Student: The target is Ribonuclease P protein component 2 from a Candidatus Woesearchaeota archaeon: MKPILPSLREKNRYIVYALKSDKKLKFDDIKMAIEKAHLDFLGELGSASSGIRVMDHFSQNKGIVKVNSKFLDKSRVALMMMDKVKGSKVEVKNVGVSGTLKKAKAKFFNNGGGV

The starting binder is a nanobody, numbered sequentially along its chain: QVQLQESGGGLVMTGGSLRLSCAVSGRNIRILVAAWFRQAPGKEREFVSGMDWDTGPIYSADSVKDRFTISRDKTKNTVYLQMNSLKPEDTAVYYCAAKIRFLGGTTSTLDVSVYWGQGTQVTVSS

Folding the sequences together gives this model.
């Protein structure tokens, strides 16, 4: 008896990263650097299998990377080892990890001011 | 100037153990992240293991999980790779890499870079 297909058991994780830089950086450049870092660490096949997606949500110098849970720790190191975005020096920190995008936003981003 | 120097490689029999060291030298530096890579002849470089300098190990490749352990000595600025139950397929040049922040200077400019060691050969014979 085969209880579960592999695609039904796959889980995603949402890594919240914080980026420090002396220069203003465009999000598209940050995204490209994150994608390159994952290609360098995982290779083309590994990167495709990881399900990596750089999420469009970026505020407070923080962003989100979606990745297959099996690749969570490798992706965390790949992010932390980034030292440049389009020639500008950066430091990237792991802020936290969540099981959903909604939880990642609620836990690690400002909720905004209510009236 | 930052330098990374690997040591502890060599020839070992299948089933044996080696401990690799990577000494990071430089003035007014802080290690943020350290990692080990390996490259066998004719193959692409493989990410083996990585750690956050403050909080400890993060990742080890599935092929070395439970056999290799990354660790560090903060006072010596040295990262280690303990390699147990070695197999012929572990034969490679092993490289350390580290993300380094420089602490000196009169400006608030962010000064981080990744540095690589020269590599140390590990050969596992049957």
């Amino acid at each position: 008896m085969k209880p579960i297909l592999p695609s039904l058991r796959e889980k995603n994780r949402y890594i919240v990263y914080a980026l420090k830089s002396d220069k203003k950086l465009k999000f598209d450049d940050i995204k490209m650097a994150i994608e390159k870092a994952h290609l360098d660490f995982l290779g083309e096949l590994g990167s495709a299998s990881s399900g990596i997606r750089v999420m469009d949500h970026f505020s407070q110098n923080k962003g989100i990377v979606k990745v297959n849970s099996k690749f969570l720790d490798k992706s965390r190191v790949a992010l932390m080892m980034m030292d440049k975005v389009k020639g500008s020096k950066v430091e990237v920190k792991n802020v936290g990890v969540s099981g959903t995008l909604k939880k990642a936003k609620a836990k690690f981003f400002n909720n905004g001011g209510g009236v | 100037q930052v330098q990374l120097q690997e040591s502890g490689g060599g020839l070992v029999m299948t089933g044996g153990s080696l401990r690799l060291s990577c000494a990071v030298s430089g003035r007014n530096i802080r290690i943020l992240v350290a990692a080990w890579f390996r490259q066998a002849p004719g193959k692409e470089r493989e990410f083996v293991s990585g750690m956050d300098w403050d909080t400890g190990p993060i990742y080890s490749a599935d092929s070395v999980k439970d056999r290799f352990t990354i660790s560090r000595d903060k006072t010596k600025n040295t990262v280690y790779l303990q390699m147990n139950s070695l197999k012929p397929e572990d034969t490679a040049v092993y490289y350390c890499a580290a993300k380094i922040r420089f602490l000196g200077g009169t400006t608030s400019t962010l000064d981080v870079s990744v540095y690589w060691g020269q590599g140390t050969q590990v050969t596992v014979s049957s």

Where do they meet?

Tutor: The target offers a helical surface with hydrophobic F41, V77, M80 and M81, bordered by D73, K74 and R76. The binder's framework, CDR1 and CDR2 lie against it, while CDR3 reaches the strand and loop residues K20, D22, D83, K89, V90 and E91. Every structure and outcome here is computed by a model, not measured.

Student: Take Y59→F + L110→N. Binder Y59 rests against target D73 and K74, while L110 contacts K20, V90 and E91 and makes a backbone hydrogen bond to D22. Should I worry about binding?

Tutor: Yes, it is predicted to worsen sharply. F59 touches target D73 and V77, and N110 hydrogen-bonds to D22 but gives up leucine's other partners. A short polar amide probably covers them poorly, though either edit could be responsible.

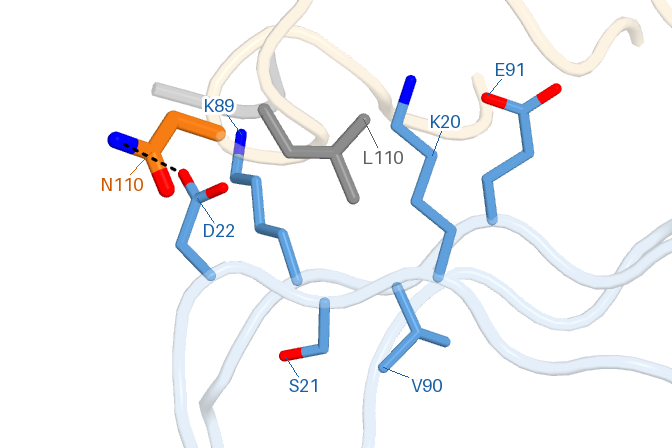
L110→N near target K20, D22, V90 and E91, with the old side chain gray, the new one orange and target residues blue. Throughout, dashed lines are the polar contacts of just the one model drawn; only those that persist from model to model count as bonds in the text.

Student: Back on the starting binder, is Y59→E + A97→V + D111→S better or worse? Besides Y59's contacts, A97 grazes target M81 and D111 forms a salt bridge with target K89.

Tutor: Much worse, in prediction, with no reliable placement of the binder. Putting an acid beside target D73 and removing one beside K89 are both plausible causes.

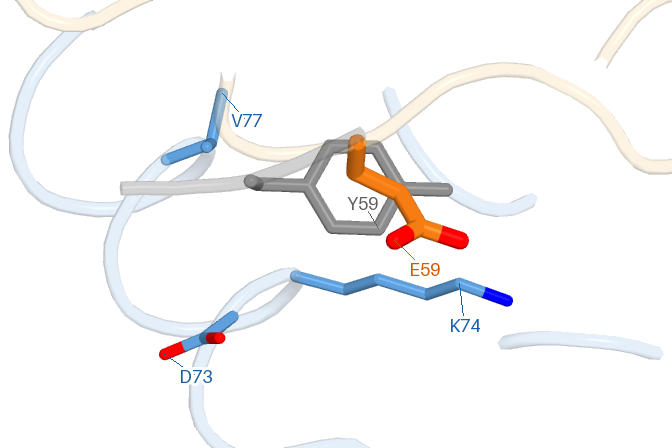
Y59→E beside target D73, K74 and V77.

Student: Does I58→V + Y59→H improve the fit? These CDR2 neighbors together cover target D73, K74, R76, V77 and M80.

Tutor: No, predicted binding falls steeply, and the pose is too uncertain to read. Both side chains shrink, which may leave that helix poorly covered.

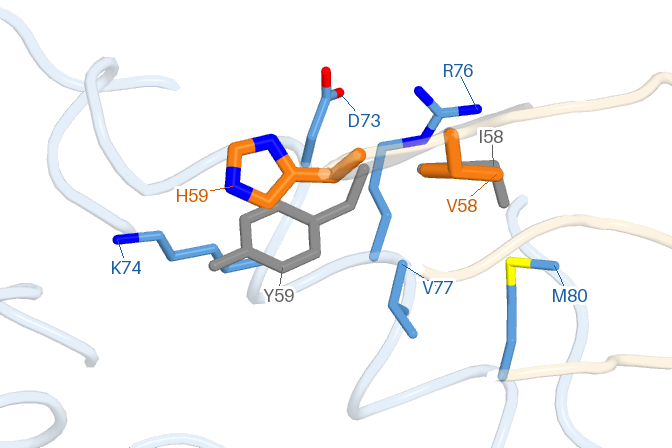
I58→V + Y59→H by target D73, K74, R76, V77 and M80.

Student: What happens with D52→P + A97→G? Binder D52 lies against target M80, and A97 just brushes M81.

Tutor: Predicted binding decreases. P52 hardly reaches M80, and G97 still brushes M81. Binder E44 and Y59 gain contacts, but I58 loses target D73, R76 and V77. Proline may reshape CDR2, or glycine may loosen the base of CDR3.

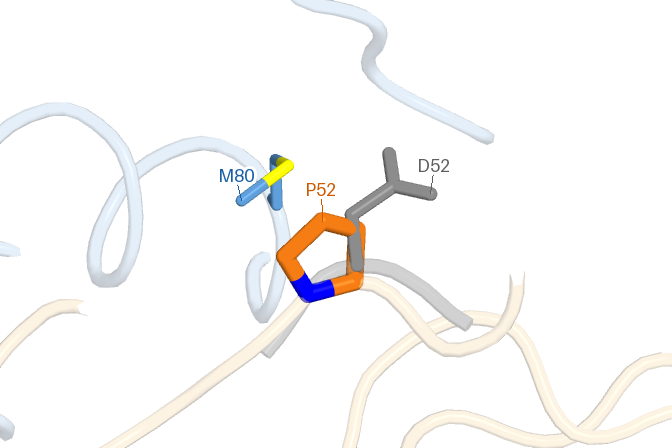
D52→P beside target M80.

Student: Could L110→P + V112→I wreck binding? L110 has its packing and its backbone bond to target D22, while V112 skims target D83, K89, V90 and E91.

Tutor: Yes, the prediction is far worse, with no dependable pose. Proline lacks a backbone NH and restricts the loop, so it may disrupt the bond to D22. The isoleucine's share is unknown.

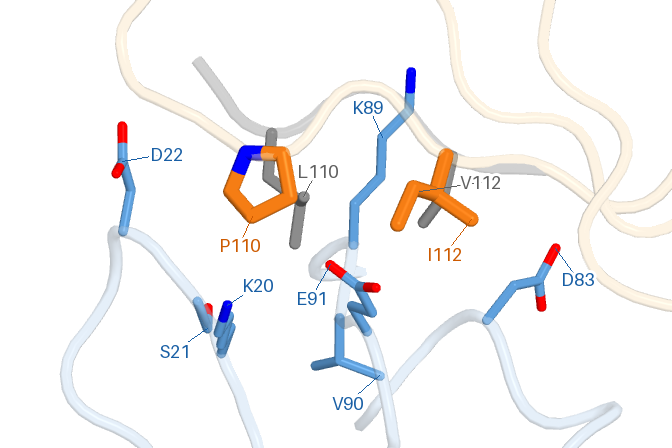
L110→P + V112→I near target K20, D22, D83, K89 and E91.

Student: At those same positions, does L110→N + V112→Y make a better or a worse binder?

Tutor: A much worse one, as modelled. Y112 packs against target V90 and E91 and hydrogen-bonds to K89 and E91. However, N110 only grazes K89, and binder R101 loses its salt bridge to E91. The new contacts apparently cannot replace the old ones.

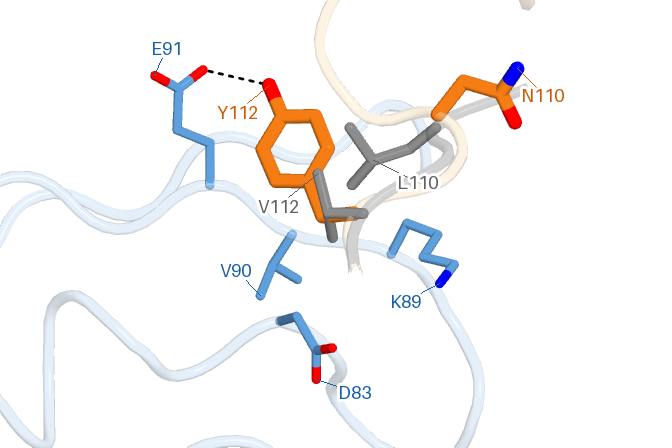
L110→N + V112→Y near target D83, K89, V90 and E91, with the old binder laid onto the new pose.

Student: Does D111→T alone, at the aspartate paired with target K89, improve complementarity?

Tutor: No, computed binding worsens greatly. T111 makes no lasting contact, binder F47 loses target F41, and I58 loses R76. The missing charge may matter, but those distant losses also suggest a change in loop shape or seating.

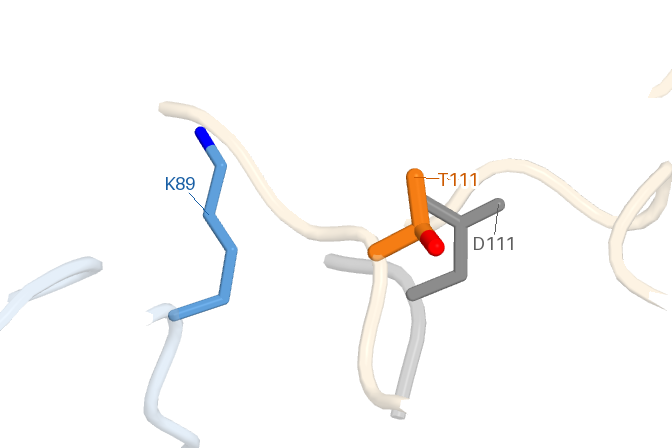
D111→T beside target K89.

Student: What follows from Y59→E + V114→K? Y59 sits on target D73 and K74, and V114 contacts M81 and D83, with a backbone bond to D83.

Tutor: Binding is expected to decrease. K114 keeps valine's contacts, while E59 loses K74 and brings negative charge close to D73. That repulsion is the likelier cause, though it isn't isolated.

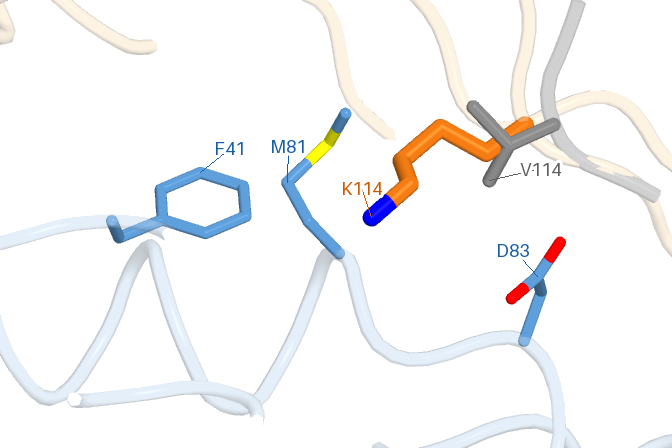
V114→K near target F41, M81 and D83.

Student: Is I58→L + Y59→S + L110→F a risk? The first two cover the target helix from D73 to M80, and L110 sits by K20, D22, V90 and E91.

Tutor: Yes, predicted binding worsens. L58 keeps only target M80, and S59 only D73. F110 touches more residues, including S21 and K89, but lacks the backbone bond to D22. Wider contact there seemingly doesn't offset the losses.

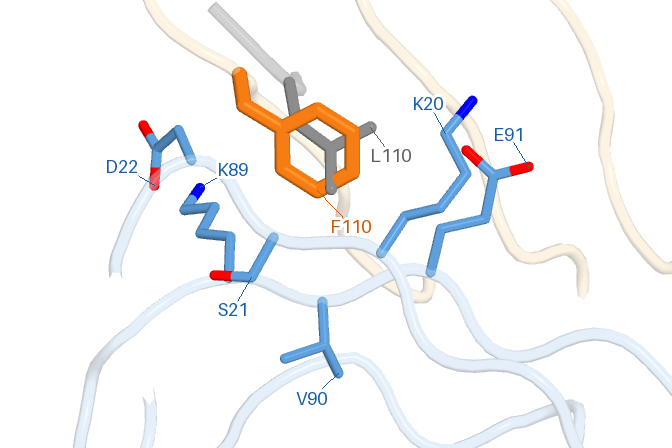
L110→F among target K20, S21, D22, K89, V90 and E91.

Student: Better or worse with D52→A + S113→I? D52 touches target M80, and S113 hydrogen-bonds to target K89.

Tutor: Far worse, by prediction, and the binder finds no convincing position. Isoleucine has no hydroxyl to offer K89, which may contribute, as may trimming D52.

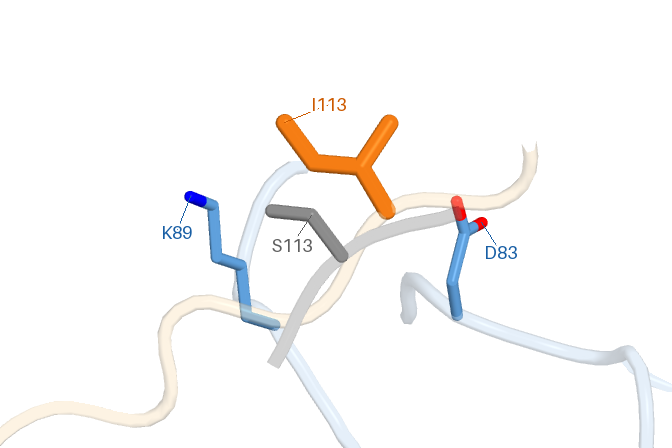
S113→I near target D83 and K89.

Student: Does T107→S + S108→G + L110→I improve the interface? T107 has no stable contact, S108 grazes target D22, and L110 bonds to D22 and packs against K20, V90 and E91.

Tutor: Yes, predicted binding improves, making this the best design so far. I110 keeps the backbone bond and extends its packing to target S21, D22 and K89, while binder V112 settles against E91. Binder R101 also no longer crowds the positive K20. S107 and G108 add no contacts. Isoleucine probably fits well, though the smaller neighbors may help the loop adjust.

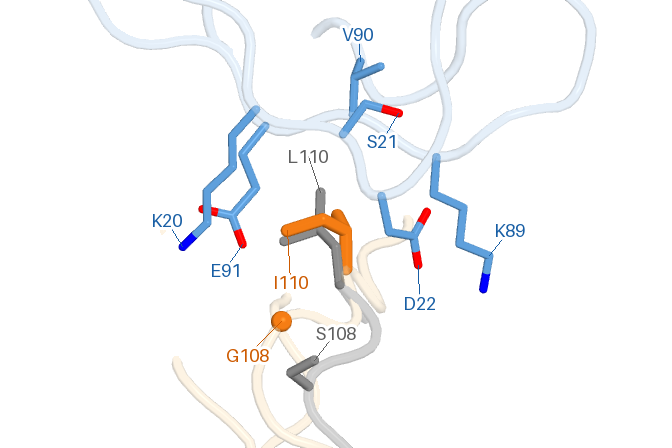
L110→I + S108→G near target K20, S21, D22, K89, V90 and E91.

Student: Carrying those three forward, what happens with I58→M + I110→P + D111→S? I58 lies on the target helix, I110 has the contacts you just described, and D111 pairs with K89.

Tutor: Predicted binding drops heavily, leaving no trustworthy pose. Proline at 110 and serine at 111 have each appeared in an earlier poor design, so I suspect a disturbed CDR3, without excluding the methionine.

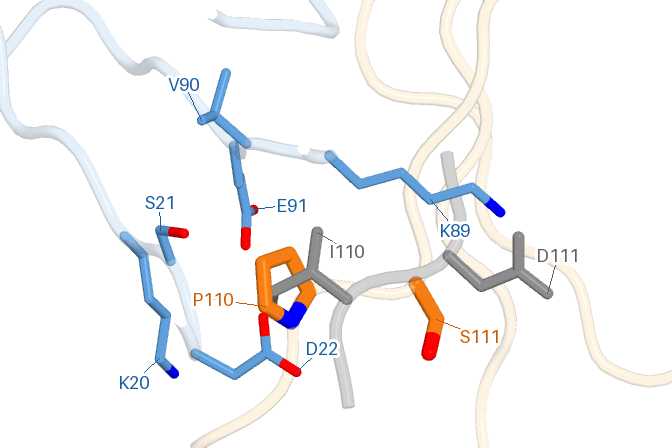
I110→P + D111→S near target K20, D22, K89, V90 and E91.

Student: Should N28→T + I100→V on the best design so far worry me? Neither binder residue touches the target consistently.

Tutor: No, the pair is predicted to enhance binding, and both edits are kept. Neither new residue makes steady contact, so the contacts don't explain the gain. Binder D111 even loses its salt bridge to target K89, suggesting that the bridge alone doesn't account for the poor D111→T result.

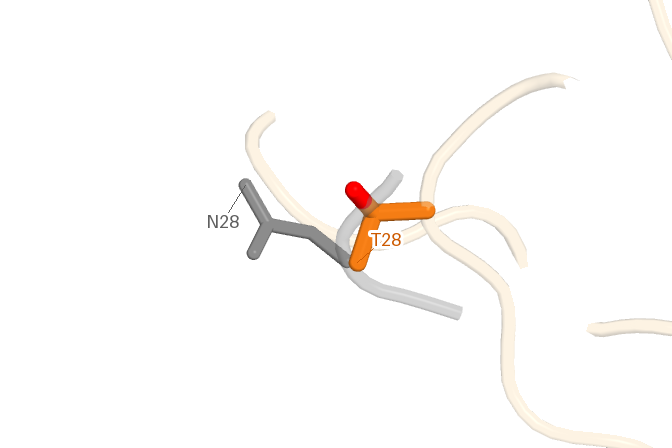
N28→T, with no target residue close enough to be drawn.

Student: Does adding P57→K, at a CDR2 proline with no lasting target contact, make it better or worse?

Tutor: Better, as modelled, so it is carried forward. K57 lies near target R76, a like charge that should be unfavorable, but binder D52 gains a salt bridge with target K93. Removing proline may let CDR2 rearrange, so the benefit could be indirect.

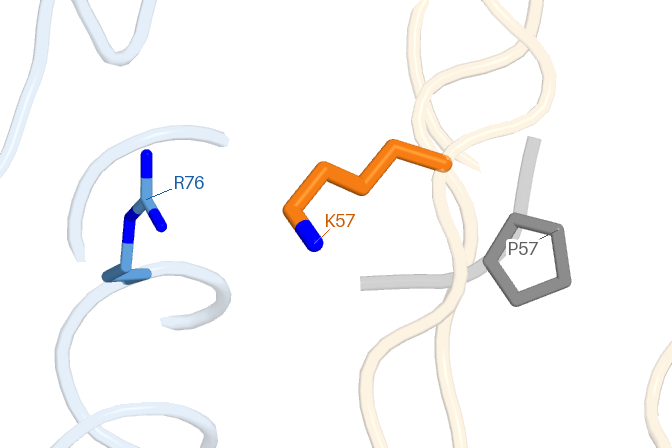
P57→K near target R76, with the old binder laid onto the new pose.

Student: Does G108→R improve the fit? That glycine only brushes target D22.

Tutor: No, predicted binding is about unchanged, and glycine stays. R108 forms no persistent contact, although binder I110 gains packing against D22. The arginine probably faces solvent.

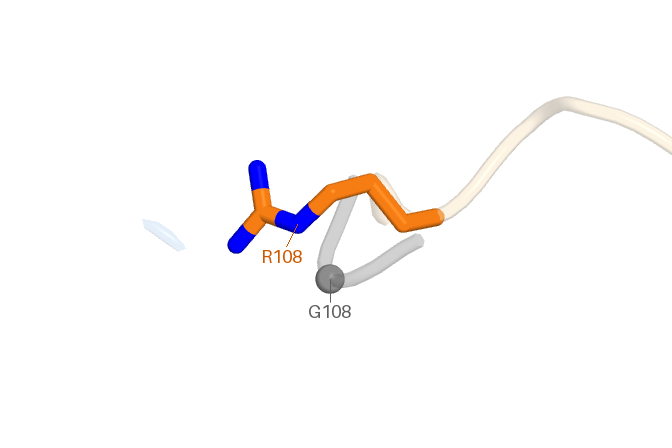
G108→R, with no target residue close enough to be drawn.

Student: Which design is best overall?

Tutor: The one with N28→T + P57→K + I100→V + T107→S + S108→G + L110→I. Its predicted binding is far better than the start's, and its interface is modelled with confidence: QVQLQESGGGLVMTGGSLRLSCAVSGRTIRILVAAWFRQAPGKEREFVSGMDWDTGKIYSADSVKDRFTISRDKTKNTVYLQMNSLKPEDTAVYYCAAKVRFLGGTSGTIDVSVYWGQGTQVTVSS

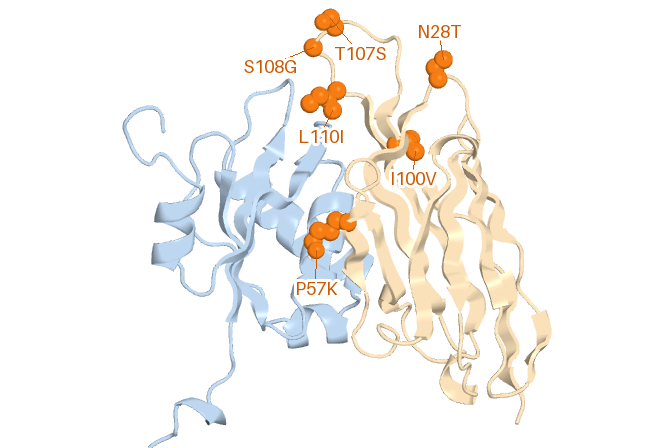
The final complex, with the target pale blue, the binder pale orange and side chains that differ from the start as orange spheres.

Student: So what does this target want from a binder?

Tutor: The predictions favor hydrophobic and aromatic cover on its helices. Binder V33 and V114 meet target M81, F37 and W116 meet F41, and F47 meets K74 and V77. Y59 ends up spanning D73, R76, V77 and M80, much as I58 did at the start. Every design replacing that tyrosine fares worse, though each carries other edits.

Along the target's strands and loops, they favor a branched hydrophobic residue at binder 110 that keeps the backbone bond to D22. Polar partners surround it: binder R101 pairs with target E91, D52 with K93 and S113 with K89, while K99 bonds to the backbone of M80, M82 and V90.

They also favor keeping binder D111, even without its salt bridge. Avoid threonine there and, on less direct evidence, proline or asparagine at 110, an acid at 59, and smaller side chains at 58 and 59.